# Mutating a minibinder against a zinc finger CGNR domain-containing protein

The target was a zinc finger CGNR domain-containing protein from Actinomycetes.

Target sequence: MVMRRLWCNGSVQFNHGNMVGPTLAAELASLAAGSWDADAAVGVLRAHGVRRPELDNARSERLKEWASRLRAPFSAPDVDSTCDAINELLESAASRPSLSTHDGHKPHLHFAADGDDVVERVRAITAGGLAIFAVESEGCRLGACLRAGCPEVFVDTSRNGGRRYCSARCGNHDAVQRHRAPGRRRGREGHANRAIPRSAREHPPST

Starting binder sequence: MSRAAREGVKLALQYAILVAVDRDEDIEIEENLKEEGLKVSVRVRKIERDGKSYWRIRLVVRDKDGKVVFSMEAELPAD

In silico complex, binder last:
């Protein structure tokens, strides 16, 4: 599947079905960048409606490896890199349907996700969901939190697609830190002095 | 439809079925293929007939004016 490379902030469908895969991917990627344990991973799968989410040690390690790879599209610096990362995930996921003629004359459509292996189902849901979402969002709404040391990644559902932090708490923390660090930009209107913009390099105004 | 449009439709169809079956819930997916001027909608709904459950899948592709340019419907056993 070839994804479009020129994505910009257009009208985006945030309906339930479109959002299942990308939100699961964001939470798994965030978990993998922090302290991973199997119970936390099962909790994420349950919260996202994944059936039969139980993990033994081997499945937990396979899921951690996959979750670590899911971070790439969220942290990519531009749309082309986002597309490349998602295409890599699609190639690795065992989600592609196939036709089989085992009985000689009737092709059968097989989906990899109809197996009992929760990790394969999660790979398919997250890779497919990221691809659909990236096409719909034109590659502009997968983000990583800009607060230094924060491992969170997120799907940006804000009106403008300009979200910079995983939460208001991280935005406030970064703003306070910039106010105390000489040579950083200061805040904004009405606060010609002490309100503080937040960003990694550009420090653009929020809102 | 162009090759790119057919690939986008195929991906949306595969994803919608996968999510619906895994979550055991009705799912709707929408995708705008802007360069092709097409909007893709996939609905997957669980139905019951004669005591058996099926997934009914409906795909509709519309142009920029809202006119249906392609559609299909299929059913898969749910149990």
């Amino acid at each position: 599947m070839v994804m479009r490379r020129l994505w910009c902030n257009g009208s985006v469908q945030f309906n339930h079905g479109n959002m299942v895969g990308p939100t699961l991917a964001a939470e798994l990627a965030s978990l993998a960048a922090g302290s991973w344990d199997a119970d936390a991973a099962v909790g994420v799968l349950r919260a996202h409606g994944v059936r039969r989410p139980e993990l033994d040690n081997a499945r937990s390690e396979r899921l951690k490896e996959w979750a670590s790879r899911l971070r790439a599209p969220f942290s990519a610096p531009d749309v082309d890199s986002t597309c490349d990362a998602i295409n890599e995930l699609l190639e690795s996921a065992a989600s592609r349907p196939s036709l089989s003629t085992h009985d000689g004359h009737k092709p059968h459509l097989h989906f990899a996700a109809d197996g009992d292996d929760v990790v394969e189902r999660v790979r398919a849901i997250t890779a497919g969901g990221l691809a659909i979402f990236a096409v719909e969002s034109e590659g502009c709404r997968l983000g990583a939190c800009l607060r230094a040391g924060c491992p969170e990644v997120f799907v940006d559902t804000s009106r403008n697609g300009g979200r910079r932090y995983c939460s208001a708490r991280c935005g406030n923390h970064d703003a306070v830190q910039r106010h105390r660090a000489p040579g950083r930009r200061r805040g904004r209107e009405g606060h010609a002095n002490r309100a503080i913009p937040r960003s990694a390099r550009e420090h653009p105004p929020s809102t | 439809m162009s090759r790119a449009a057919r690939e986008g439709v195929k991906l949306a169809l595969q994803y919608a079925i996968l999510v619906a079956v895994d979550r055991d819930e009705d799912i709707e997916i929408e995708e705008n293929l802007k360069e092709e001027g097409l909007k893709v909608s996939v609905r997957v709904r669980k139905i019951e007939r004669d005591g058996k459950s099926y997934w009914r899948i409906r795909l509709v592709v519309r142009d920029k004016d809202g006119k249906v340019v392609f559609s299909m419907e299929a059913e898969l056993p749910a149990d």

Nothing here was measured: all structures and effects on binding came from a structure prediction model.

## 1. E31K

Set against the starting design, which served as the first reference, the E31K variant was a much weaker predicted binder. E31, on the binder's first strand, had rested against target V135. With lysine there, the model could not place the binder reliably. Reversing the charge seemed to suit this site poorly, although the contacts did not show why.

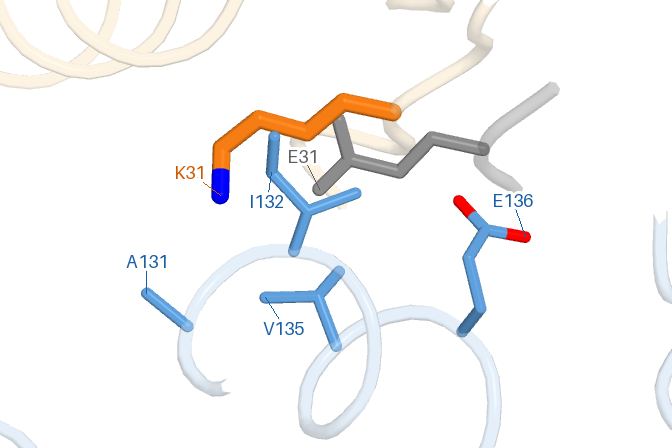
E31K beside target A131, I132, V135 and E136, with the old side chain in gray, the new one in orange and target residues in blue. Only one of the repeated predictions is pictured each time, with dashes for its possible hydrogen bonds; the text follows the consensus of the predictions, so the two can differ.

## 2. D22E

The D22E variant's predicted affinity rose above that of the reference. On the binder's first helix, D22 had formed a salt bridge with target R121, touched target I125 and made a backbone hydrogen bond to target R51.

E22 paired its charge with both arginines, hydrogen bonded to the R51 backbone and lay against target V50, R51, R121 and I125. Glutamate is one methylene longer than aspartate, and that reach probably let it engage this basic patch more fully. D22E was carried forward.

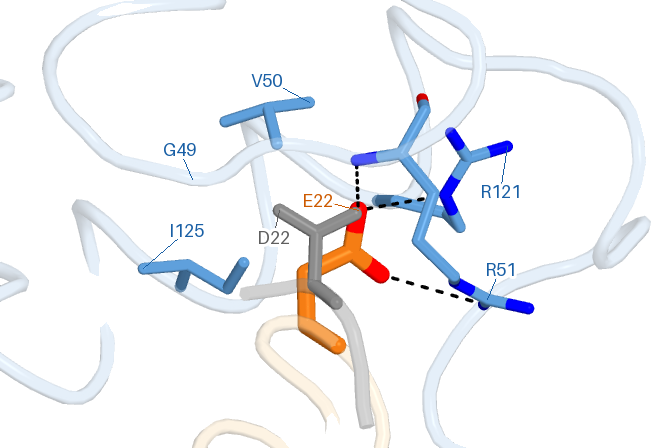
D22E with target G49, V50, R51, R121 and I125.

## 3. E22F

When the binder took on E22F, the result was a large predicted loss of binding. Phenylalanine offered no charge to replace the glutamate's salt bridges with target R51 and R121, and no dependable complex emerged. Hydrophobic bulk apparently could not stand in for the acid, so E22 stayed.

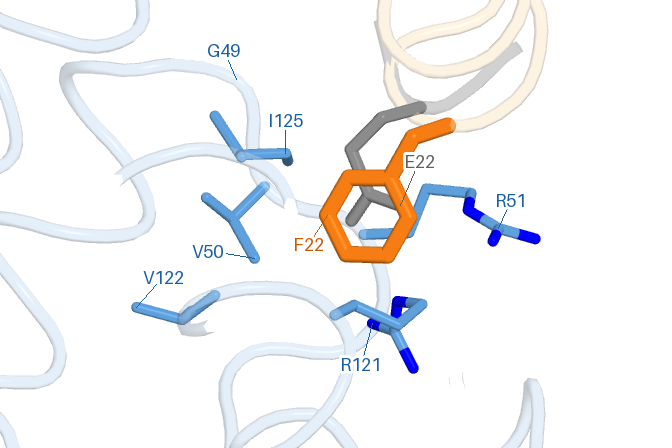
E22F overlaid on the reference pose, near target V50, R51, R121 and I125.

## 4. E22Y

Under E22Y, the modelled interface became much weaker. Tyrosine adds a hydrogen-bonding hydroxyl to the aromatic ring, yet the binder's placement was again uncertain. This suggested that a polar tip was not enough, and that target R51 and R121 called for a negative charge on a slimmer side chain. The mutation was dropped.

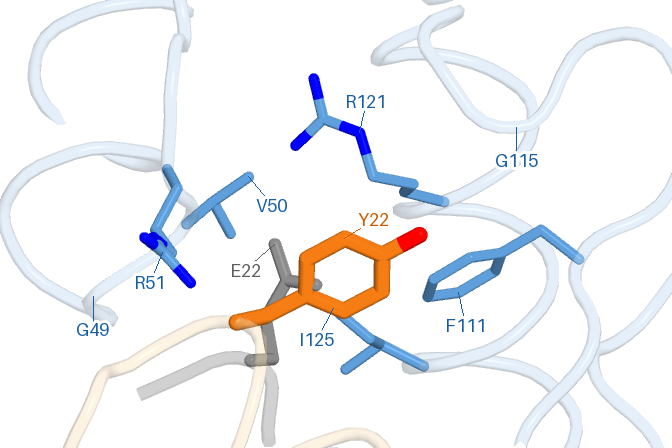
E22Y among target residues including V50, R51, F111, R121 and I125.

## 5. K34N

Compared with the reference, the K34N variant was a weaker predicted binder. K34, in the loop after the binder's first strand, had leaned on target N9, whereas the shorter asparagine found no lasting partner.

The strand also lost hydrogen bonds, from the backbone of binder E30 to target N18 and from binder N32 to target E136. A long side chain in this loop may have helped hold the neighbouring strand in place. K34 was retained.

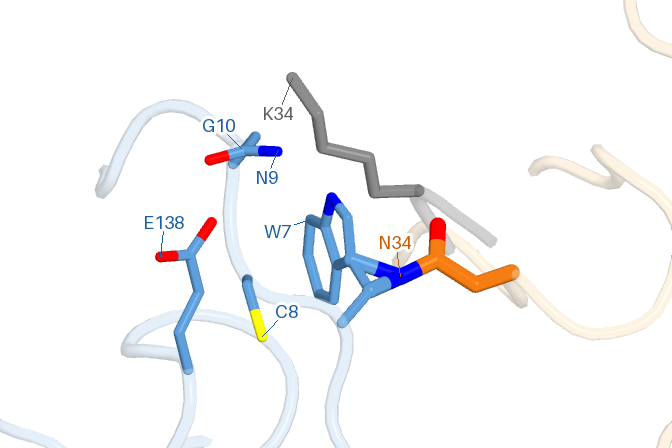
K34N with target W7, C8, N9, G10 and E138.

## 6. Y15Q

The computed affinity of the Y15Q variant climbed above that of the reference. Y15, on the binder's first helix, had hydrogen bonded to the backbone of target G17 and G21. Glutamine bonded instead to the backbone of target I125 and G129, while staying in contact with target G128, G129 and I132.

Glycines leave a helix backbone unusually accessible, and a slender, flexible amide plausibly fitted this surface better than a ring. The design with D22E and Y15Q became the reference.

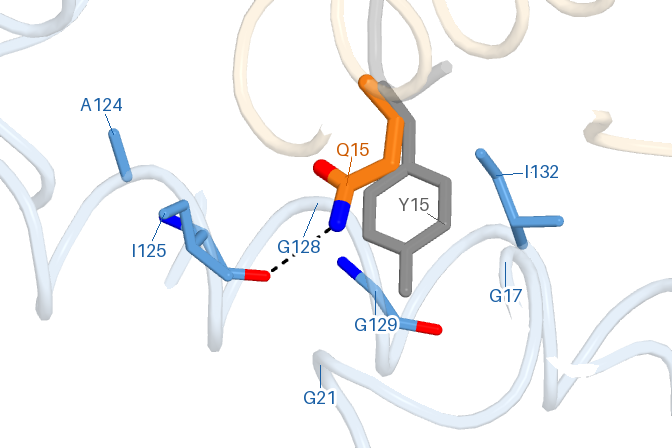
Y15Q with target G17, G21, I125, G128, G129 and I132.

## 7. Q14N and E30N

Giving the binder Q14N and E30N together led to a large loss of predicted binding. On the helix, position 14 touched target P97 both before and after. On the strand, E30's backbone hydrogen bond to target N18 disappeared, and N30 only grazed target E136.

The binder also shifted, and its N32 lost its hydrogen bonds to E136. The visible damage lay along the strand, but neither mutation was tested alone, so neither could be blamed. Both were discarded.

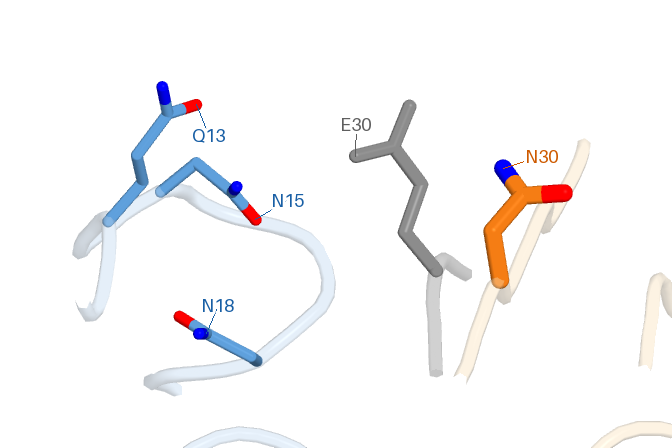
E30N beside target Q13, N15 and N18.

## 8. I29F

With I29F, the interface was predicted to weaken greatly. Like the isoleucine, the new ring on the binder's strand sat against target G17, N18 and I132. However, binder E30 lost its backbone hydrogen bond to N18, and binder E31 came close to the like charge of target E136.

The larger side chain probably disturbed the way the strand lay, showing that a residue can keep its own partners at a cost to its neighbours. I29 stayed.

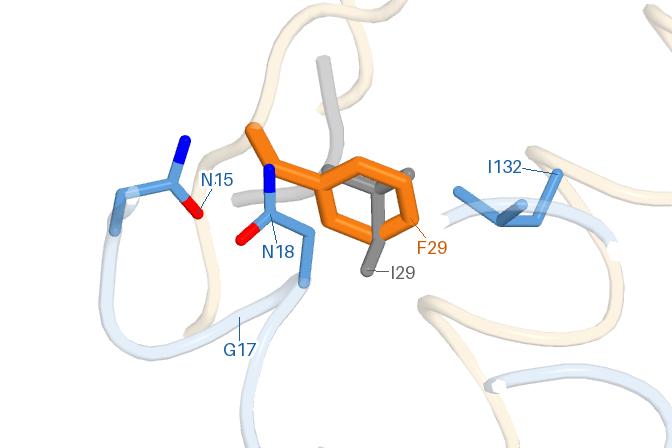
I29F with target N15, G17, N18 and I132.

## 9. I29V

Next to the reference, the I29V variant was a far weaker binder in the prediction. Valine keeps isoleucine's branching but had one carbon fewer to offer target G17, N18 and I132, and the model found no convincing bound arrangement. Since both a larger and a smaller residue had fared badly, the site seemed to demand a close fit. The reference was unchanged.

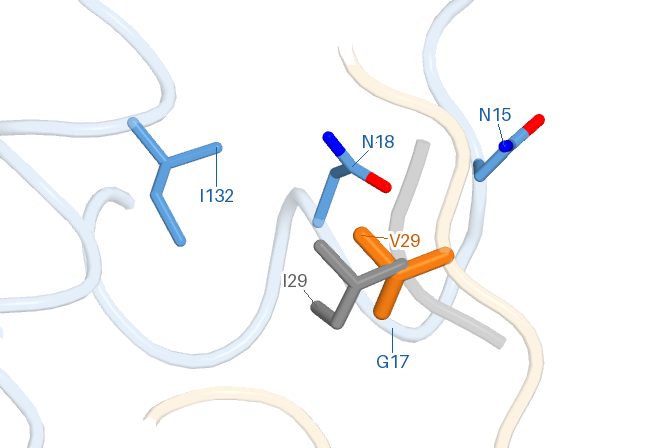
I29V superimposed on the reference pose, with target N15, G17, N18 and I132.

## 10. N32V

The N32V variant's expected affinity sank far below that of the reference. N32, on the binder's strand, had hydrogen bonded to target E136 through both backbone and side chain. Valine made no stable contact, the binder moved, and its distant E22 no longer packed against target R121.

A valine side chain cannot donate a hydrogen bond, and losing that attachment may have loosened the wider interface. N32 was kept.

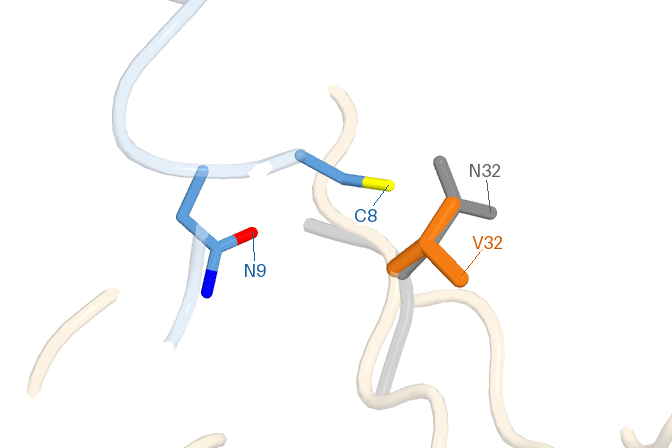
N32V near target C8 and N9, with the reference binder overlaid on the new pose.

## 11. E31L and K34R

When the binder took on E31L and K34R, the result was an improvement in predicted binding. On the strand, L31 touched target I132 and V135 just as glutamate had, but with a nonpolar side chain suited to those hydrophobic partners.

In the loop, K34 had formed a salt bridge with target E138 in the current reference. R34 lay against E138 and hydrogen bonded to the backbone of target V135 and E136, a role that suits arginine's donor-rich tip. Either mutation or both could have produced the gain, and both were carried forward.

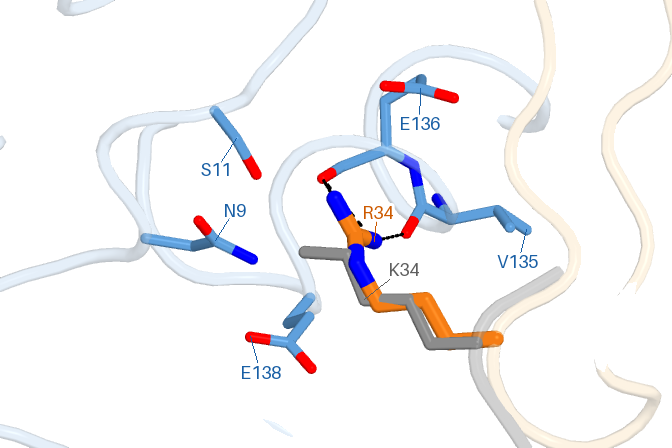
K34R with target N9, S11, V135, E136 and E138.

## 12. E22R

Under E22R, the computed interface became far weaker. The binder's glutamate had been paired with target R51 and R121, and with arginine in its place no trustworthy complex was obtained. Repulsion between positive charges was a likely contributor, although the neutral aromatics had already suggested that losing the acid was costly in itself. E22 remained.

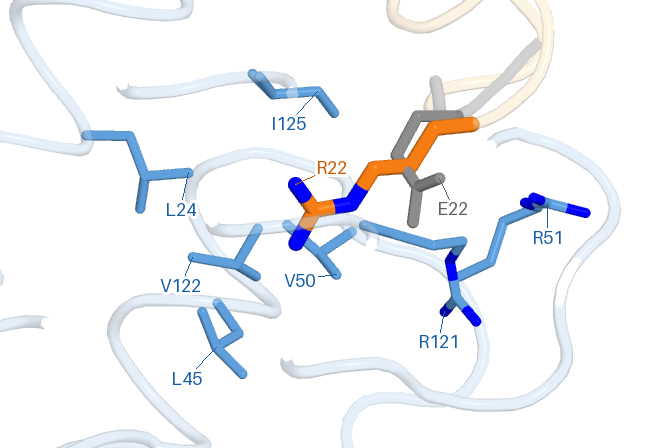
E22R overlaid on the reference pose, near target V50, R51, R121 and I125.

## 13. A12S and N32Q

Set against the reference, the variant with A12S and N32Q was a much weaker predicted binder. Helix position 12 only brushed target I132 in either form, and Q32 kept the strand's backbone hydrogen bond to target E136.

The differences arose elsewhere. Binder I27 and E30 stopped packing against target G17 and Q13, respectively, and binder E28 lost its backbone hydrogen bond to target N15. A new backbone hydrogen bond from binder V21 to target R51 and a salt bridge from binder R34 to target E138 evidently did not compensate. The contacts did not reveal which mutation was responsible, and neither was kept.

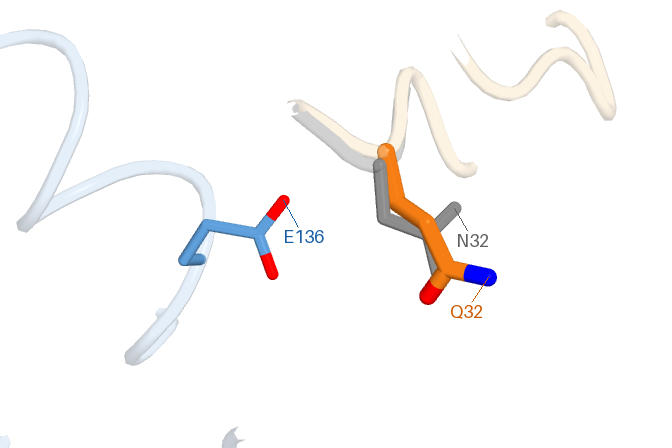
N32Q beside target E136.

## 14. Q15L

The Q15L variant's predicted affinity fell below that of the reference. Leucine covered target G128, G129 and I132 but could not reproduce glutamine's hydrogen bonds to the backbone of target I125 and G129. Binder L11 also lost contact with target A131, as did binder I29 with target I132. Because the two side chains are similar in size, the amide appeared to matter, and Q15 stayed.

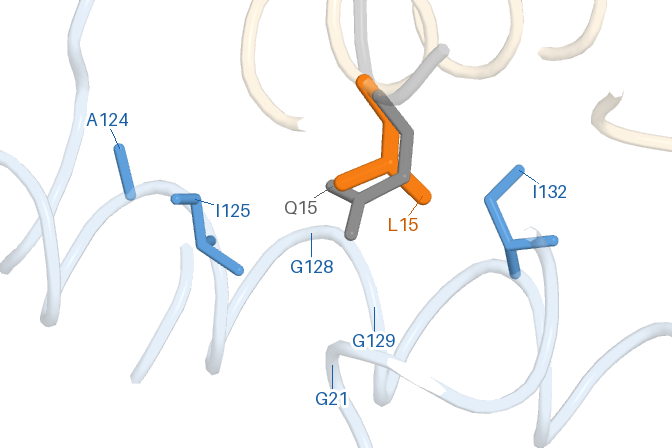
Q15L with target G21, A124, I125, G128, G129 and I132.

## 15. Q15F and R34E

Introducing Q15F and R34E brought a large loss of modelled binding. F15 lay on target I125, G128, G129 and I132, and E34 touched only target N9, so both positions gave up their hydrogen bonds to the target backbone.

Binder L18 gained contact with target I125, but binder E28 lost its backbone bond to target N15, and binder E30 came away from target Q13. The effects of the two mutations could not be separated, and both were dropped.

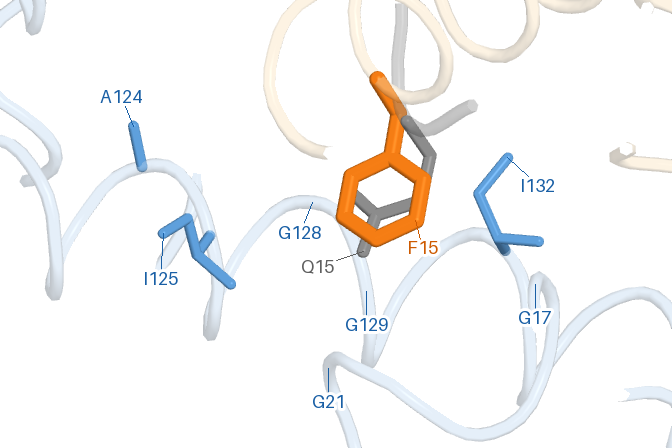
Q15F with target G17, G21, I125, G128, G129 and I132.

## What the target wanted from a binder

The best design came from trial 11. It carried D22E, Y15Q, E31L and K34R, and was predicted to bind far better than the starting design, with a confidently modelled interface.

Final binder sequence: MSRAAREGVKLALQQAILVAVERDEDIEIELNLREEGLKVSVRVRKIERDGKSYWRIRLVVRDKDGKVVFSMEAELPAD

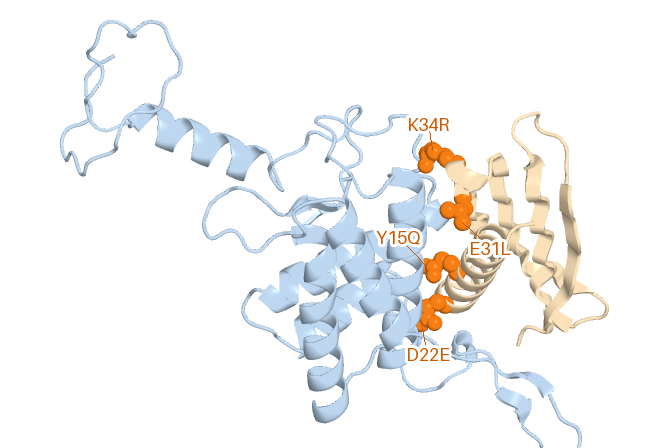
The final complex, with the target in pale blue, the binder in pale orange and side chains that differ from the start as orange spheres.

On the binder's helix, the predictions favored an acid at position 22, with glutamate long enough to pair with both target R51 and R121. Aromatic or positive residues there were strongly disfavored. At position 15 they preferred glutamine, which bonded to the target backbone at I125 and G129, over tyrosine or leucine.

On the binder's strand and loop, they favored isoleucine at 29 against target G17 and I132, and asparagine at 32 beside target E136. Nonpolar leucine at 31 and hydrogen-donating arginine at 34 were favored as a pair. The predictions argued against resizing position 29 and against lysine at 31, valine at 32 or asparagine at 34. More broadly, they favored preserving the strand's backbone hydrogen bonds to target N15, N18 and E136, since several of the poorer variants had lost one or more of them.